How can a small protein cover a patch of exposed hydrocarbon while also satisfying the acidic groups along its edge? That is the problem posed by this largely helical site on a HepT family RNase toxin, from a type VII toxin-antitoxin system of Mycobacterium sp.

The target sequence is: FLTAIEGCISIAHHVAASEGWEAPDSNADAMRSLGRHGVISAELAGVMARAAGFCNLLVHRYETIDDNAVVSFLDHLDQLDYYIGSALGWLEA

The starting minibinder, 66 residues long, is: MSEKSKDDFRKILLKIRYNLYLEAVENGGENSRRAKRLSRRIMYSLRKYYGITDPEEAERLLRSIQ

The predicted pose of the binder on its target:
Amino acid sequence: FLTAIEGCISIAHHVAASEGWEAPDSNADAMRSLGRHGVISAELAGVMARAAGFCNLLVHRYETIDDNAVVSFLDHLDQLDYYIGSALGWLEA
Amino acid sequence: MSEKSKDDFRKILLKIRYNLYLEAVENGGENSRRAKRLSRRIMYSLRKYYGITDPEEAERLLRSIQ
Repeated sequence: FLTAIEGCISIAHHVAASEGWEAPDSNADAMRSLGRHGVISAELAGVMARAAGFCNLLVHRYETIDDNAVVSFLDHLDQLDYYIGSALGWLEA
Repeated sequence: MSEKSKDDFRKILLKIRYNLYLEAVENGGENSRRAKRLSRRIMYSLRKYYGITDPEEAERLLRSIQ
């Protein structure tokens, strides 16, 4: 799960660099930038920005991760696939 | 964006989707609704972008981009 989110974050930074946009200030900003430039919907960008921020919190908070929070993120697998589909669609448009 | 750059992005996105598929199989088995949906989407991408329809060739490509 964390690996998939990290991959999505990496794609966002790579797209911004490849398109020549201003470099994002954070992982969450990278996701919001995708929404501003129409790569993904604004609603999805907000979801992904929150996920990127939560991922950063998990890394900094040792391993005191609440198991319920992890289960809640597992329910977001469909949102991650939606992100992938949106990015693929943008790439081919 | 160049066609080479597009192909690089496409492979990265496909790798991420494959990892989601493996997680879905781990959580609910390969016959779960989510696993089947992800498998179909992966195979669609492989056929459309790389002309791959053979499941064995598909698996070789997917493992090579890890």

Every structure and effect described here is predicted, and none comes from a measurement. Each mutant is made from and compared with the template, meaning the best design so far.

Problem: By your best estimate, does K6Y strengthen, weaken or preserve binding to the target?

Solution: It weakens binding, by this estimate. Lys6, in the binder's first helix, rests against the target's Leu91. A rigid tyrosine ring may fit there less easily than lysine's flexible chain, but the mutant cannot be placed reliably on the target.

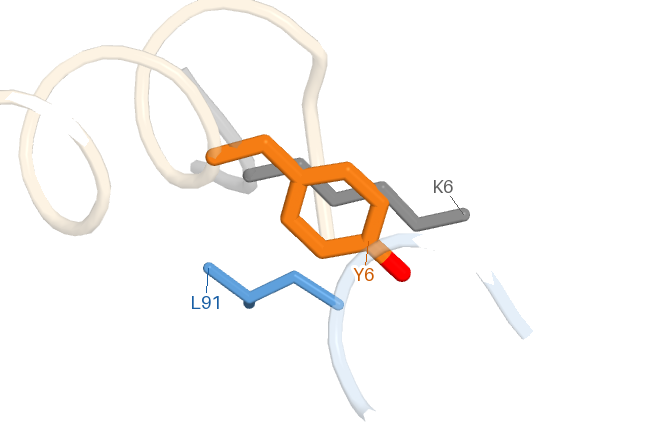
K6Y beside target Leu91, with the old side chain gray, the new one orange and the target blue. Throughout, dashed lines are the polar contacts of just the one model drawn; the description keeps to bonds found in a majority of the models.

Problem: What happens to binding when the binder carries L20G?

Solution: Binding probably deteriorates sharply. Leu20, in the first helix, lies against target Leu80 and Asp81. Glycine removes that side chain and tends to loosen helices, and either effect could explain why no dependable complex emerges.

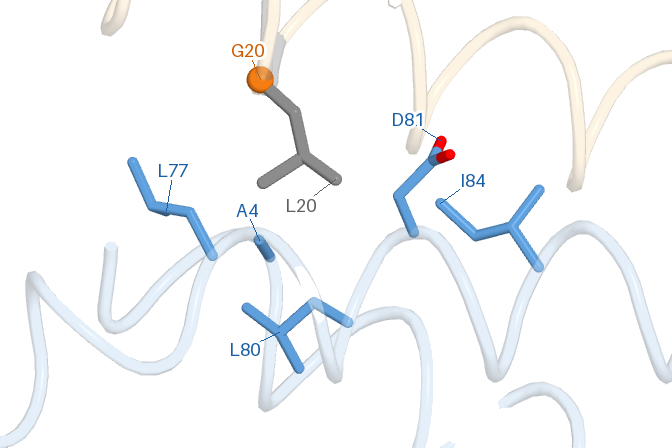
L20G laid onto the template's pose, near target Leu77, Leu80, Asp81 and Ile84.

Problem: What would you expect if F9W were applied to the binder?

Solution: Expect much weaker binding, most likely. Phe9, in the first helix, nestles among target Ile11, His14, Val15, Ser18 and Leu91. Tryptophan's double ring may be too bulky for this space, although the mutant's position is uncertain.

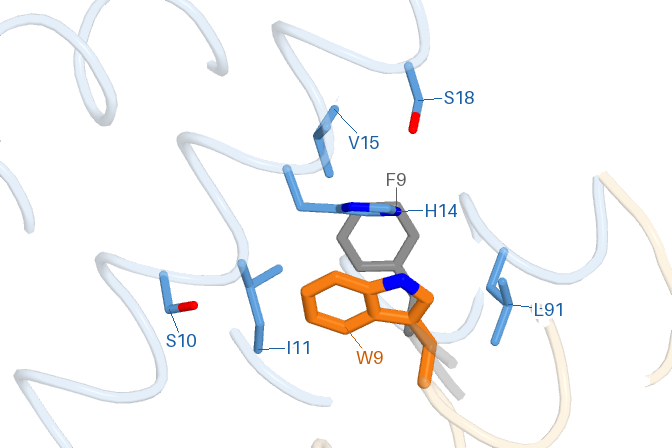
F9W among target Ile11, His14, Val15, Ser18 and Leu91.

Problem: Would F9W, I12V and R17F together strengthen, weaken or preserve binding?

Solution: They weaken it greatly, by this estimate. Besides enlarging residue 9, these first-helix substitutions shorten a side chain touching target Ile11 and remove the charge paired with target Asp81. No convincing arrangement results. F9W is damaging alone, so the effects of the other two remain unclear.

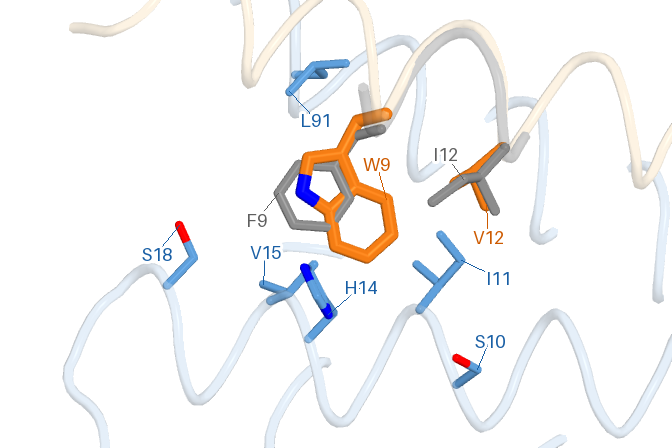
F9W and I12V laid onto the template's pose, near target Ile11, His14, Val15 and Leu91.

Problem: What happens to binding with E23D?

Solution: Binding probably deteriorates. Glu23, in the first helix, leans on target Phe1 and hydrogen-bonds to its backbone. Aspartate keeps the charge but is one carbon shorter and may not reach, though the modelled complex is too uncertain to show this.

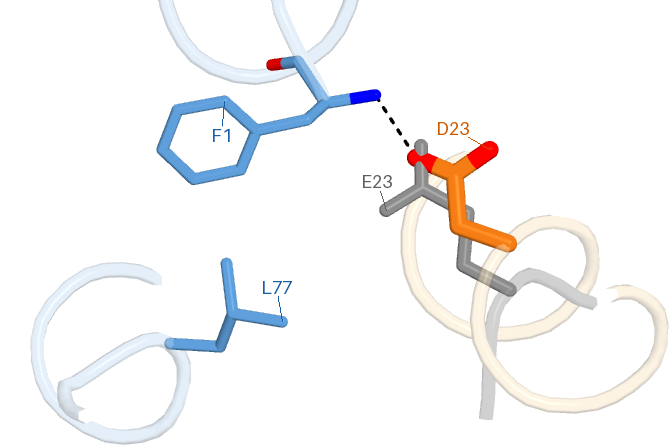
E23D with target Phe1 and Leu77.

Problem: What would you expect if S45R were tested against the target?

Solution: Expect much stronger binding, probably. Ser45, in the binder's second helix, only grazes target Leu88. Arginine lies against that leucine and forms a salt bridge with target Glu92, so its long stem and charged tip appear to suit this boundary between greasy and acidic surface. Binder Met1 and Arg10 also gain contacts with target Glu19 and Leu88, respectively. This mutant becomes the template.

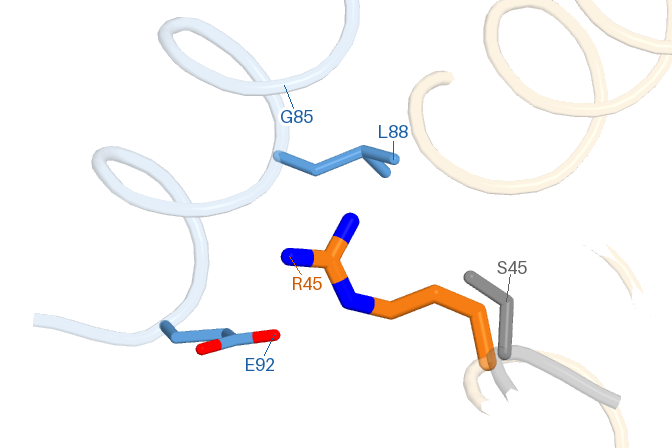
S45R with target Gly85, Leu88 and Glu92.

Problem: Could you estimate whether I12R strengthens, weakens or preserves binding?

Solution: It strengthens binding, by this estimate. Ile12, in the first helix, touches target Ile11. Arginine keeps that contact and adds hydrogen bonds to target Ser10 and His14, which a hydrocarbon side chain cannot make and which plausibly explain the gain. I12R joins S45R in the template.

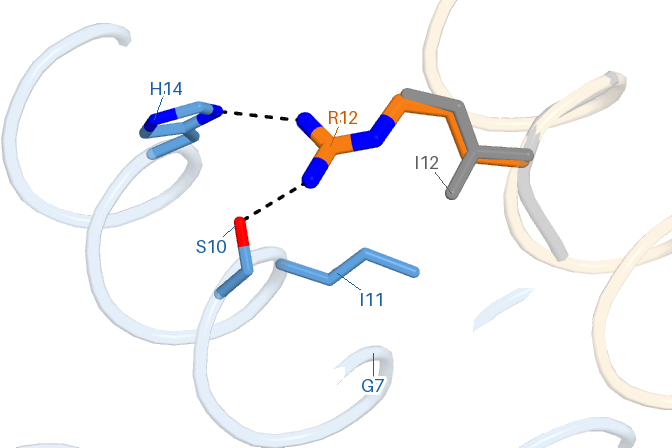
I12R with target Ser10, Ile11 and His14.

Problem: What happens when the binder carries S5T, R12I and R45S?

Solution: Binding probably deteriorates a great deal. Residue 12 gives up its hydrogen bonds to target Ser10 and His14, while residue 45 loses its bridge to target Glu92 and most of its contact with Leu88. In the first helix, Thr5 merely brushes target Ser18, as serine does. Undoing the two earlier gains is the likely cause, and the template keeps both arginines.

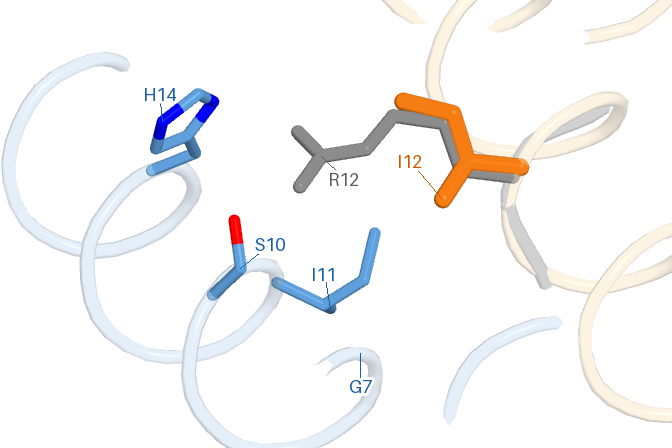
R12I with target Ser10, Ile11 and His14.

Problem: What would you expect from I16K?

Solution: Expect far weaker binding, in all likelihood. Ile16, in the first helix, covers target Ala4, Gly7, Cys8 and Ile84. Lysine would presumably bury an unpaired charge on this nonpolar floor, and the mutant finds no trustworthy binding position.

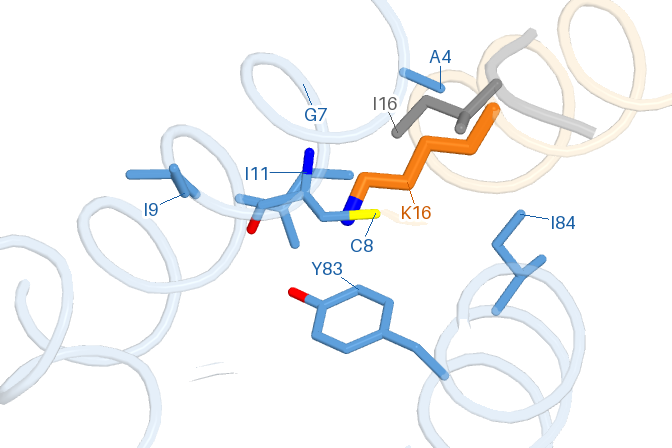
I16K laid onto the template's pose, near target Ala4, Gly7, Cys8 and Ile84.

Problem: Does R17Q strengthen, weaken or preserve binding?

Solution: It weakens binding markedly, by this estimate. Arg17, in the first helix, forms a salt bridge with target Asp81 and rests on Ile84. Glutamine still touches both but offers only a neutral hydrogen bond to the acid, suggesting that the charge matters. Binder Met1, Phe9 and Leu20 also lose contact with target Glu19, Ser18 and Asp81, respectively.

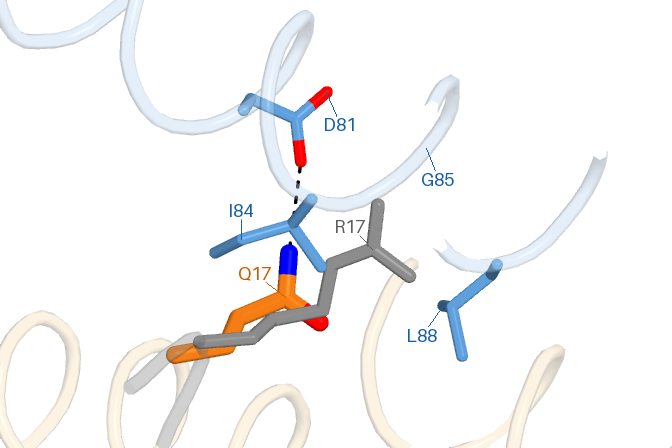
R17Q with target Asp81, Ile84 and Leu88.

Problem: What happens to binding when the binder carries R17K?

Solution: Binding probably falls steeply. Lysine retains both the bridge to target Asp81 and the contact with Ile84, while binder Leu20 loses touch with that aspartate. These contacts hardly explain so large a drop. Arginine's broad, flat tip may provide a geometry that charge alone cannot replace.

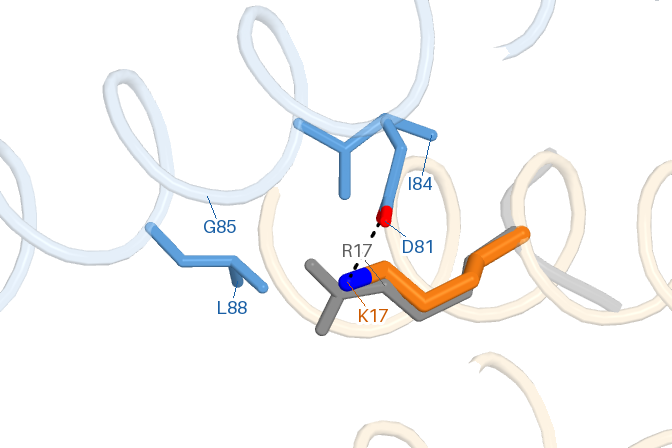
R17K with target Asp81, Ile84 and Leu88.

Problem: What would you expect if R10P were applied?

Solution: Expect much weaker binding, probably. The template's Arg10 lies against target Leu88, whereas the mutant has no well-defined placement. Proline cannot donate a backbone hydrogen bond and may distort the first helix, which carries much of the interface.

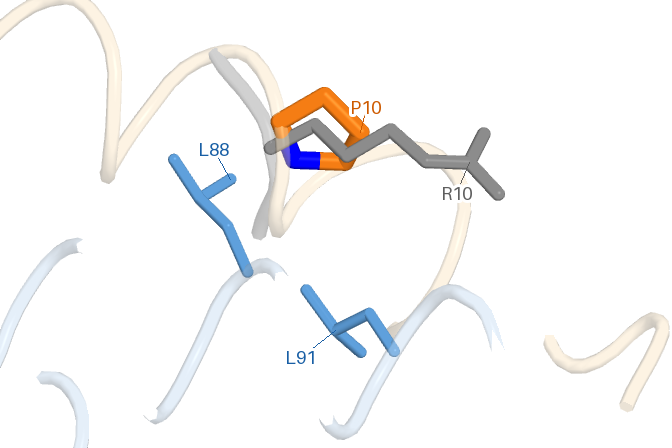
R10P laid onto the template's pose, near target Leu88 and Leu91.

Problem: Would you estimate that I16L strengthens, weakens or preserves binding?

Solution: It weakens binding, by this estimate. Leucine keeps the contacts with target Gly7, Cys8 and Ile84 but trades Ala4 for Ile11. Farther along, binder Glu23 packs against target Phe73 instead of Phe1, and binder Leu20 and Asn27 pick up target Ile84 and Leu74. The different branching may nudge the helix into a poorer fit despite these new contacts.

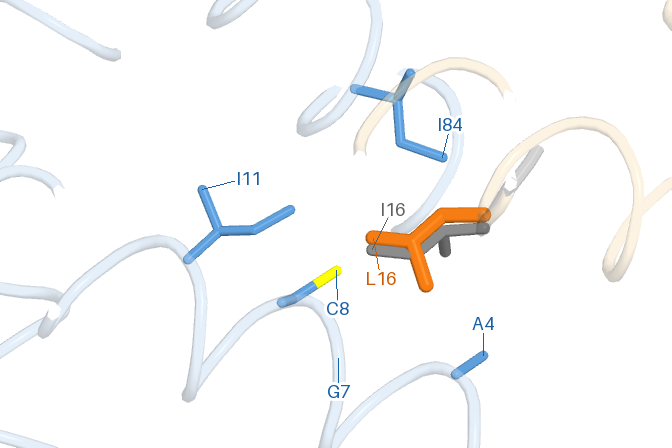
I16L with target Ala4, Gly7, Cys8, Ile11 and Ile84.

Problem: What happens to binding with S5T, F9L and R41K together?

Solution: Binding probably improves. Thr5 now settles against target His14. Leu9 keeps phenylalanine's contacts with target Ile11, His14, Val15 and Leu91 but lets go of Ser18, which binder Met1 now touches. In the second helix, Lys41 preserves arginine's salt bridge to target Asp81. The smaller leucine may let its neighbors fit more snugly, but no single substitution can be credited. All three enter the template.

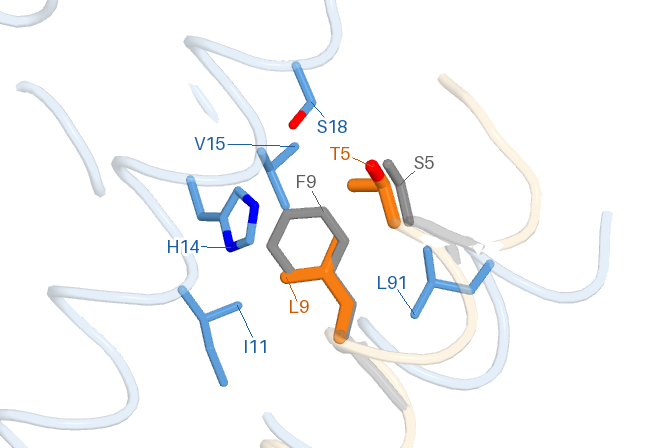
F9L and S5T with target Ile11, His14, Val15, Ser18 and Leu91.

Problem: What would you expect if L9Y were tested against the target?

Solution: Expect far weaker binding, most likely. Tyrosine hydrogen-bonds to target His14 and to the backbone of His14 and Val15, but abandons Ile11. Binder Arg12 loses its own bond to His14, Met1 shifts from target Ser18 and Glu19 to Leu91, and binder Leu20 gains target Ala4. The new hydrogen bonds apparently fail to repay the cost of fitting a longer, polar-tipped ring.

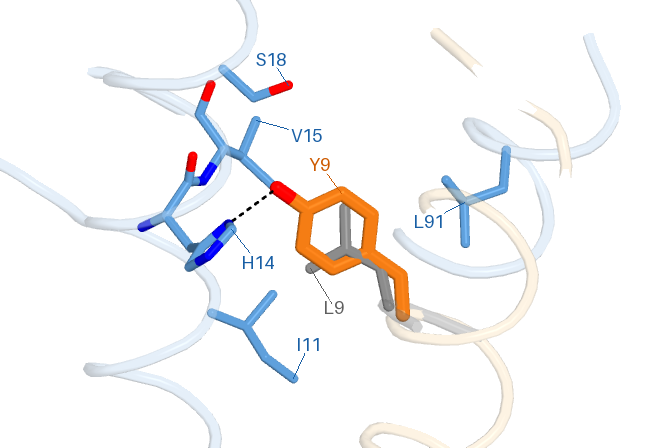
L9Y with target Ile11, His14, Val15, Ser18 and Leu91.

Problem: Does N31G strengthen, weaken or preserve binding?

Solution: It roughly preserves binding, by this estimate. Residue 31 sits in a binder loop, where neither asparagine nor glycine makes lasting contact with the target. Binder Tyr49 gains a contact with target Leu88 without evident benefit, and the template keeps Asn31.

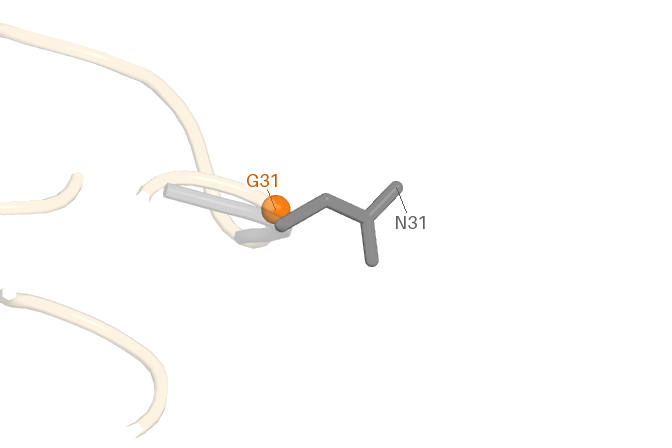
N31G, with no target residue near enough to be drawn.

The best design overall carries S5T, F9L, I12R, R41K and S45R, and is predicted to bind far better than the starting design, with a confidently modelled interface.

Its sequence is: MSEKTKDDLRKRLLKIRYNLYLEAVENGGENSRRAKRLSRKIMYRLRKYYGITDPEEAERLLRSIQ

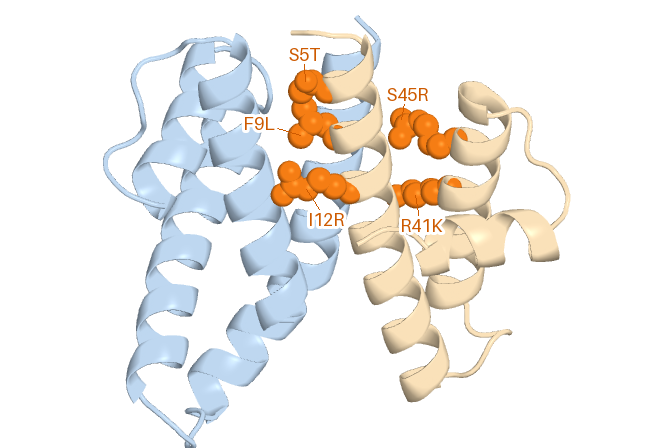
The final complex, with the target pale blue, the binder pale orange and the side chains that differ from the start as orange spheres.

What, then, does this target want from a binder? The predictions favor a hydrophobic stripe along the first helix, made of Leu9, Leu13, Ile16 and Leu20, covering the target surface around Ile11, Val15, Leu80 and Ile84. Beside it they favor long polar side chains: Arg12 for target Ser10 and His14, Arg17 for Asp81, Arg45 for Leu88 and Glu92, and Glu23 for the Phe1 backbone. Binder Arg34, Lys41 and Lys48 supply further positive charge along the acidic edge.

The predictions disfavor tryptophan or tyrosine at binder position 9, tyrosine at 6, lysine at 16, proline at 10 and glycine at 20. Even conservative substitutions such as I16L, R17K and E23D weaken predicted binding, so shape and reach deserve as much care as charge and hydrophobicity.